The target is a helix-turn-helix domain-containing protein from Eubacteriales. The site lies in its C-terminal helices and adjoining loops, and the binder is a two-helix miniprotein of 63 residues.

Target sequence: MDYKLLGKNIKEARKSLKMTQEQLAEQIDVSTVFISQIENGSRKPSLETIYKISIALKIKIDTLINNDTAGENIRDIEKLIELLSRCSPSERDFVTDISREVIIKLMEHKILD

Starting binder: NSDDDDDDEEEELRIILEIIRDALRRARRYIEERGSENARALYQLVVYVLYLIVKAVIRSKNS

The predicted pose of the binder on its target:
Amino acid sequence: MDYKLLGKNIKEARKSLKMTQEQLAEQIDVSTVFISQIENGSRKPSLETIYKISIALKIKIDTLINNDTAGENIRDIEKLIELLSRCSPSERDFVTDISREVIIKLMEHKILD
Amino acid sequence: NSDDDDDDEEEELRIILEIIRDALRRARRYIEERGSENARALYQLVVYVLYLIVKAVIRSKNS
Repeated sequence: MDYKLLGKNIKEARKSLKMTQEQLAEQIDVSTVFISQIENGSRKPSLETIYKISIALKIKIDTLINNDTAGENIRDIEKLIELLSRCSPSERDFVTDISREVIIKLMEHKILD
Repeated sequence: NSDDDDDDEEEELRIILEIIRDALRRARRYIEERGSENARALYQLVVYVLYLIVKAVIRSKNS
């Protein structure tokens, strides 16, 4: 994930809503310094934090992550291939099983179609 | 039943986060029970796959 791009997009989205860093930090229950670090790319936020920011800014997470969906998909695939290459076949099977279970649970809750 | 309802969005977030936490707990158990020479790489892969799934979920909701 390009954290400098993520931070830039967060900053631009926040400013378009005329929201201060303090207001965003308060909405997602983090320090203002934490938001500042995320926006300048020096802090790598967790998946939960990115999702909370997307909700607070009322913006698609895709818009926060990148402005070029095709280029981002290629980077996602390259990273996935790299991580898979470091795992054994049995470990890859385990990840597949976990992935299937997560998708099934999301479908059961009608979060994913 | 409306996706515009704030209560529905908060409930979805809670469910998604619970599913993620459960998956990470299963990954830790797998590593503990089976051992893994590449435990760090395996855990990183699980985290990354969960990230991709959540990313796909959010994109589908915005269509």

All structures here are computed, and every change in binding is a prediction rather than a measurement. Each mutant carries swaps in the binder and is compared with the parent sequence, the best design up to that point.

## Positions 48, 51 and 52

What happens with arginine in place of Tyr48, leucine in place of Tyr51 and isoleucine in place of Leu52? Computed binding goes down. Tyr48 hydrogen-bonds to the target's Asp76 and lies against its Lys79, Leu80 and Leu83. Arginine makes a salt bridge with Asp76 but loses Leu83, while Ile52 gives up leucine's contact with Asp76. Position 51 stays uninvolved. Thinner packing may outweigh the new charge pair.

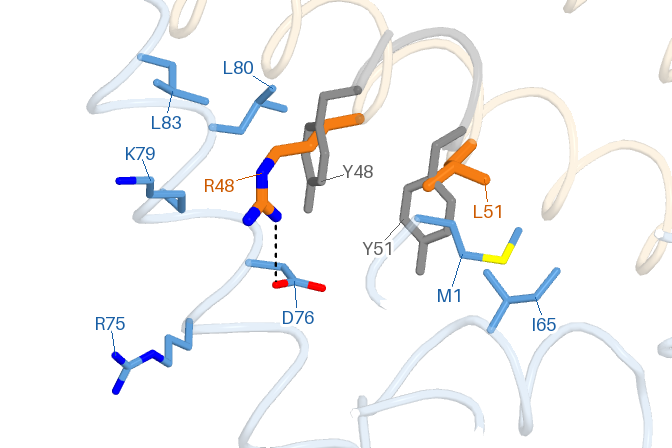
Arg48 and Leu51 with target residues including Asp76, Lys79 and Leu83, with old side chains gray, new ones orange and the target's blue. The close-ups each come from a single predicted structure, whose polar contacts are dashed; some don't hold up in repeat predictions, and the text doesn't count them.

## Positions 27, 38 and 53

How does the binder fare with valine in place of Ala27, methionine in place of Asn38 and tyrosine in place of Ile53? Predicted affinity is far lower, with no reliable bound arrangement. In the parent, Ala27 meets the target's Phe94, and Ile53 its Ser99 and Val102. Larger side chains could crowd either spot.

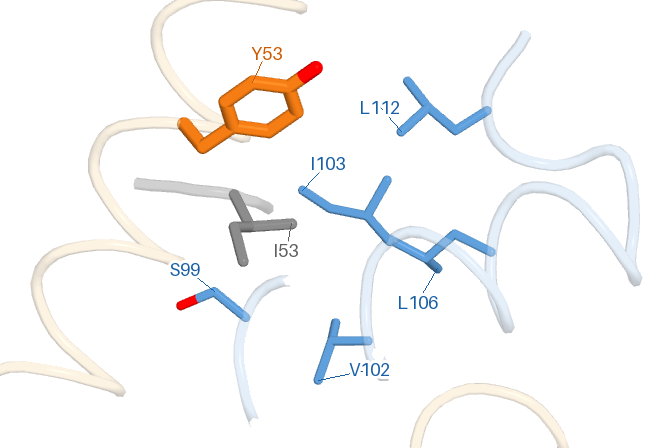
Tyrosine in place of Ile53, overlaid on the parent's pose, with the target's Ser99, Val102 and Ile103.

## Positions 38, 43 and 60

What follows from histidine in place of Asn38, tryptophan in place of Tyr43 and lysine in place of Ser60? This mutant is a better predicted binder and becomes the parent sequence. Asn38 only grazes the target's Glu91, whereas histidine rests against it and forms a hydrogen bond. Trp43 makes no lasting contact, and Lys60 just brushes the target's tail. Histidine is the likeliest contributor, though the swaps are not separated.

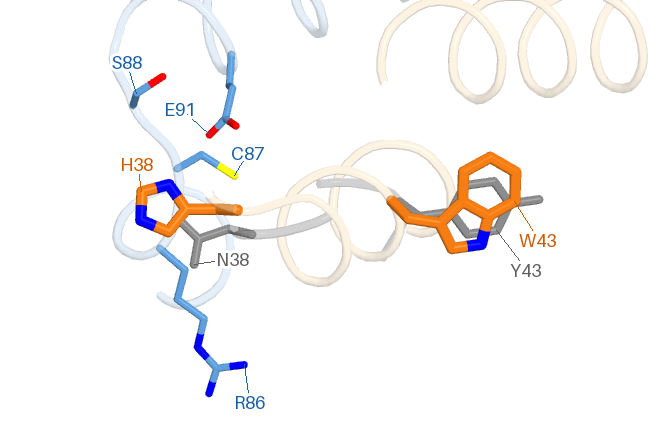
His38 and Trp43 with the target's Arg86, Cys87 and Glu91.

## Positions 19, 37 and 49

What about threonine in place of Ile19, aspartate in place of Glu37 and glutamate in place of Val49? The modelled interface deteriorates sharply, and the binder cannot be placed with confidence. Ile19 normally lies against the target's Val102, Lys105 and Leu106, and Val49 against its Val95. Polar groups, especially a buried charge, probably suit these greasy surfaces badly.

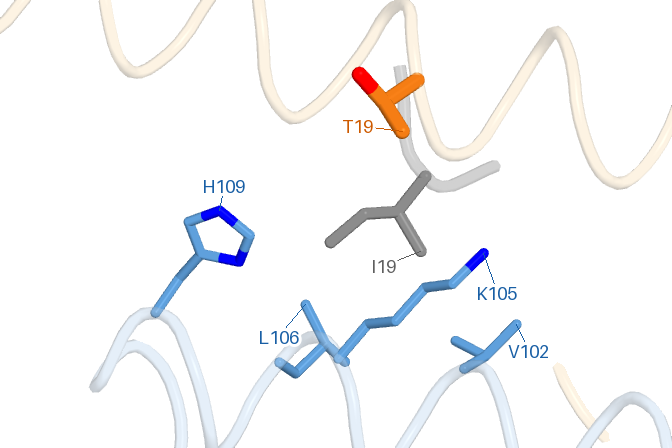
Threonine in place of Ile19, overlaid on the parent's pose, with the target's Val102, Lys105 and Leu106.

## Position 44

Does glutamate in place of Gln44 matter? Computed binding is essentially unchanged, and the parent stays. Both side chains only skim the target's Leu83 and Arg86, and the new negative charge forms no salt bridge with that arginine.

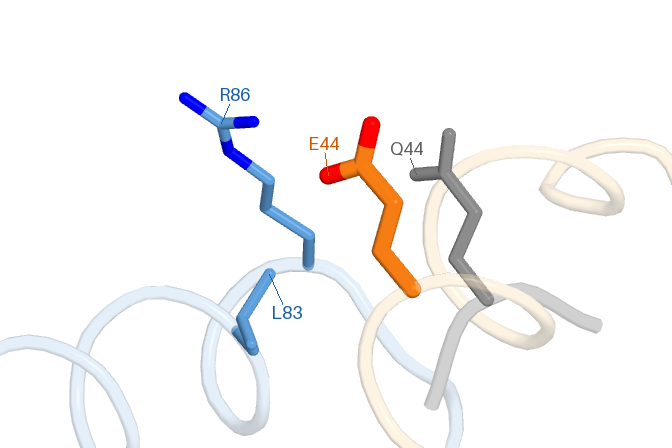
Glutamate in place of Gln44 with the target's Leu83 and Arg86.

## Position 16

What does threonine in place of Ile16 do? It makes a much poorer predicted binder. Isoleucine nestles against the target's Ile111; threonine loses that contact and only grazes the target's Leu106 as the binder shifts. The larger nonpolar side chain seems to secure this end of the first helix.

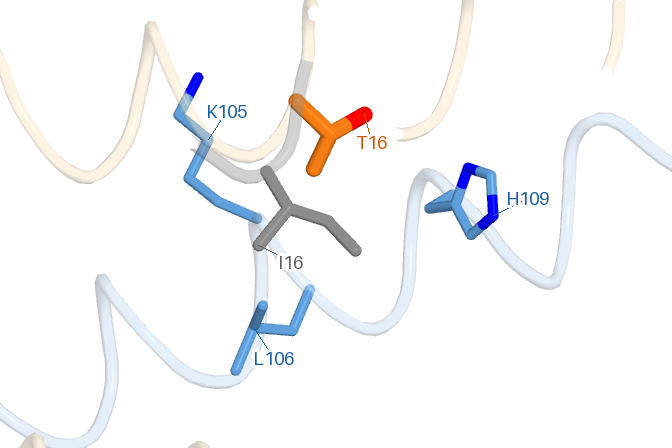
Threonine in place of Ile16, with the parent overlaid on the new pose, beside the target's Lys105, Leu106 and His109.

## Position 30

What changes with valine in place of Tyr30? Predicted affinity holds level, so the parent is kept. Valine still meets the target's Phe94. The binder's Ile31 now joins it there, while its Arg26 loses that contact. An aromatic ring appears dispensable at position 30.

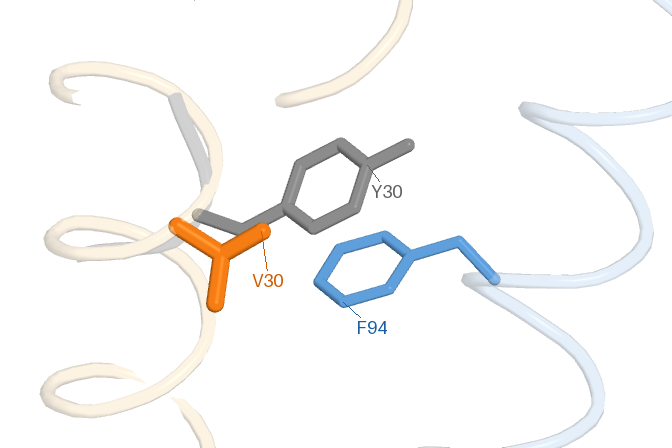
Valine in place of Tyr30, with the parent overlaid on the new pose, beside the target's Phe94.

## Positions 26, 36 and 52

What comes of lysine in place of Arg26, histidine in place of Ser36 and phenylalanine in place of Leu52? Computed binding goes down steeply. Lysine keeps arginine's salt bridge with the target's Glu101, but loses its packing against Phe94 and Ile98 and sits near the target's like-charged Lys105. His36 finds no steady partner, and Phe52 scarcely reaches the target's Asp76. Arginine may offer useful surface as well as charge, though any of the swaps could contribute.

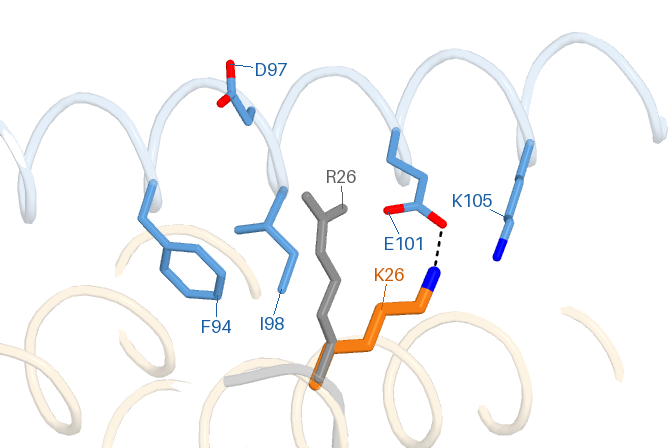
Lysine in place of Arg26 with the target's Phe94, Ile98, Glu101 and Lys105.

## Positions 15, 30 and 60

What results from histidine in place of Ile15, alanine in place of Tyr30 and serine in place of Lys60? The mutant is a far poorer predicted binder, with no dependable pose. The parent's Ile15 covers the target's His109 and Ile111, and Tyr30 meets its Phe94. Weakening hydrophobic contacts at both ends of the first helix is a plausible cause.

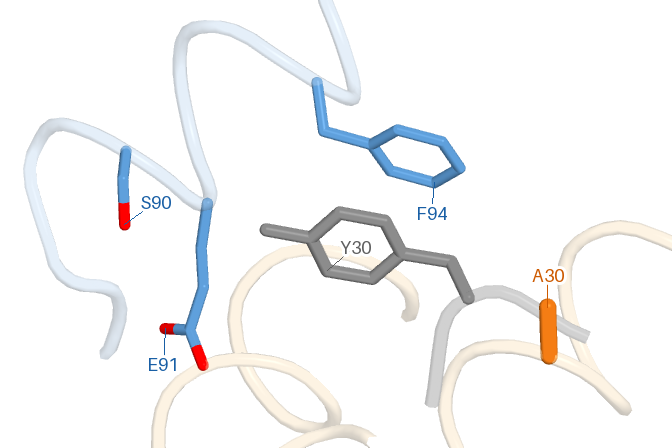
Alanine in place of Tyr30, overlaid on the parent's pose, with the target's Ser90, Glu91 and Phe94.

## Positions 30, 45 and 50

How do proline in place of Tyr30, lysine in place of Leu45 and tyrosine in place of Leu50 affect things? Predicted affinity is much lower, and no convincing complex emerges. Leu45 sits among the target's Leu83, Leu84, Cys87 and Val95, an awkward home for a charge. Proline may also disrupt the first helix. Leu50 has little target contact to lose.

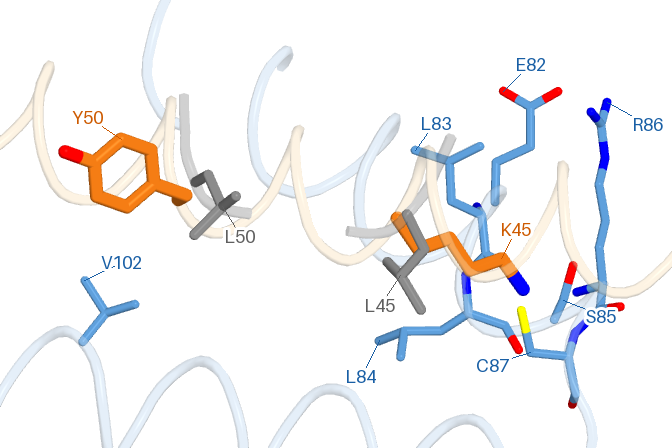
Lys45 and Tyr50, overlaid on the parent's pose, with the target's Leu83, Leu84, Cys87 and Val102.

## Position 27

What is the effect of isoleucine in place of Ala27? The modelled interface deteriorates badly. Isoleucine still touches the target's Phe94, but the binder's Arg26 no longer does. That small change hardly explains so large a drop. Tight space is a reasonable inference, and would also fit the earlier mutant containing Val27.

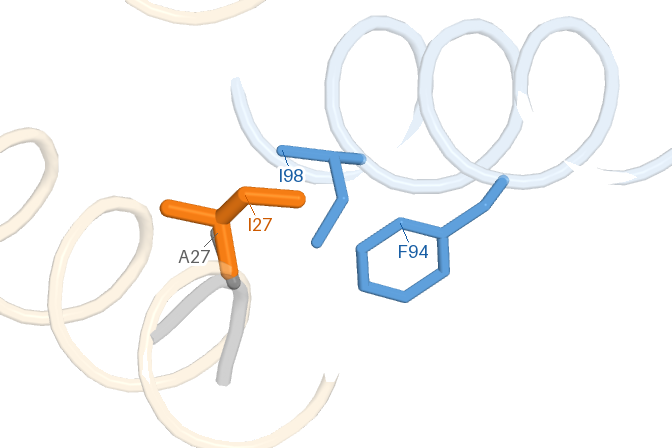
Isoleucine in place of Ala27 with the target's Phe94 and Ile98.

## Positions 48, 52 and 61

What happens given glutamate in place of Tyr48, lysine in place of Leu52 and phenylalanine in place of Lys61? Computed binding goes far down, leaving the pose uncertain. Glutamate removes the tyrosine's ring and would bring a negative charge toward the target's Asp76. Lys52 might pair with that aspartate, but any benefit is evidently insufficient. Lys61 is peripheral in the parent.

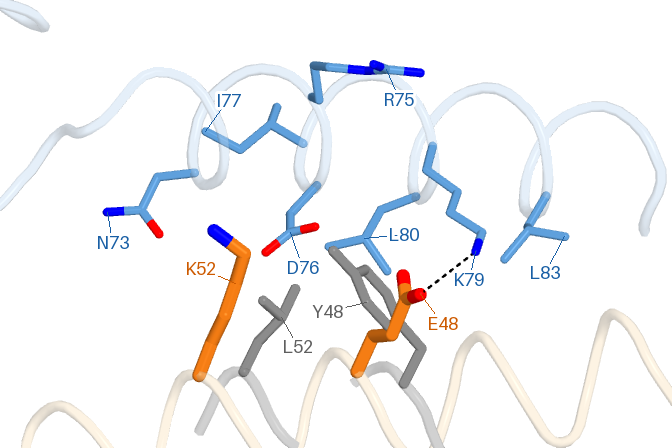
Glu48 and Lys52 with the target's Asp76, Lys79, Leu80 and Leu83.

## Positions 30, 42 and 49

How about leucine in place of Tyr30, tyrosine in place of Leu42 and leucine in place of Val49? Predicted affinity is far lower, without a trustworthy docking position. Leu42 fits against the target's Glu91 and Phe94, and Val49 against its Val95. Since position 30 accepts valine, added bulk at 42 or 49 is the stronger suspect.

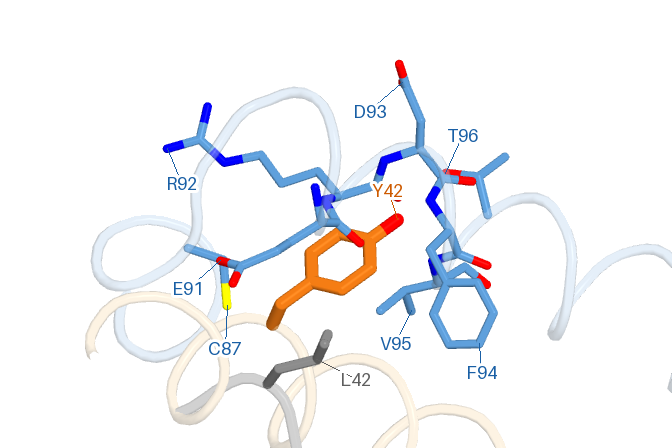
Tyrosine in place of Leu42, overlaid on the parent's pose, with the target's Glu91, Phe94 and Val95.

## Position 39

What does proline in place of Ala39 bring? The modelled interface improves, and this mutant becomes the parent sequence. Neither residue touches the target steadily, but the backbone of the binder's Glu37 gains a hydrogen bond to the target's Glu91. Proline often suits the start of a helix, and here it may steady the preceding loop.

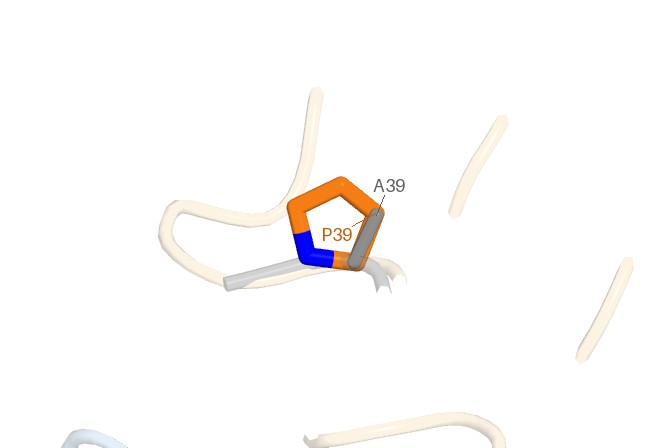
Proline in place of Ala39, with no target residue near enough to be drawn.

## Position 16 again

How does threonine in place of Ile16 behave in this parent? Predicted affinity is again lower, though less drastically. Threonine now settles against the target's Leu106 but still loses its Ile111, suggesting that the new contact is an incomplete substitute.

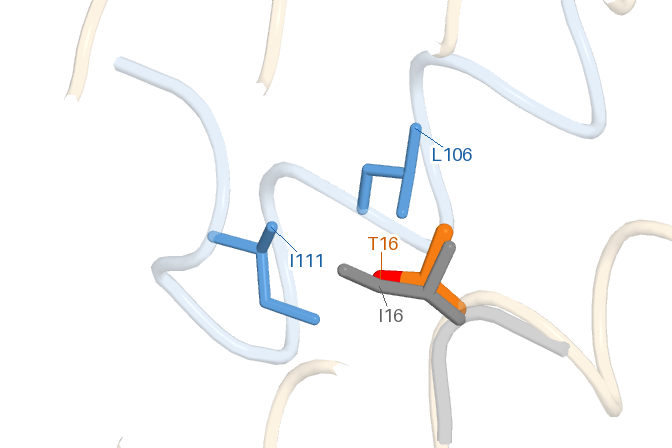
Threonine in place of Ile16 with the target's Leu106 and Ile111.

## Positions 30, 36 and 37

What follows with phenylalanine in place of Tyr30, alanine in place of Ser36 and asparagine in place of Glu37? Computed binding stays about the same, and the parent is retained. Phenylalanine keeps the contact with the target's Phe94. Alanine loses serine's hydrogen bond to the target's Glu91, while Asn37 preserves the backbone one, which needs no particular side chain.

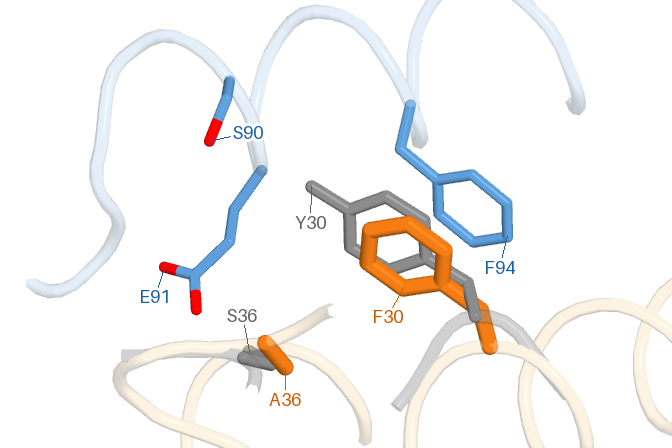
Phe30 and Ala36 with the target's Ser90, Glu91 and Phe94.

## What the target wants

The best design carries His38, Pro39, Trp43 and Lys60 and is a far better predicted binder than the start.

Final binder: NSDDDDDDEEEELRIILEIIRDALRRARRYIEERGSEHPRALWQLVVYVLYLIVKAVIRKKNS

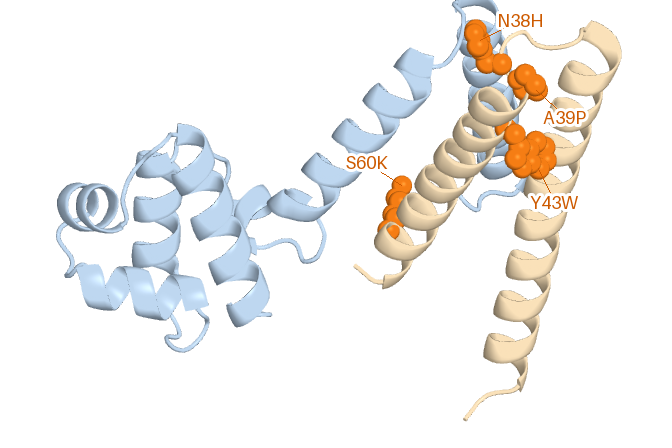
The final complex, with the target pale blue, the binder pale orange and side chains that differ from the start as orange spheres.

The predictions favor closely fitted nonpolar side chains along both binder helices. Ile15, Ile16 and Ile19 cover the target's Val102, Leu106, His109 and Ile111, while Leu42, Leu45, Val49 and Ile53 line its surface from Leu83 to Val102. Opposite the target's Phe94, position 27 does best small, whereas position 30 accepts valine or an aromatic ring.

Among polar contacts, the models favor keeping Arg26 toward the target's Glu101, Tyr48 toward its Asp76, and a loop that hydrogen-bonds to its Glu91, with His38 followed by Pro39. They argue against threonine at 16 and isoleucine at 27. Less certainly, since these swaps come in groups, they discourage charges at 45, 48 and 49 and extra bulk at 42, 49 and 53.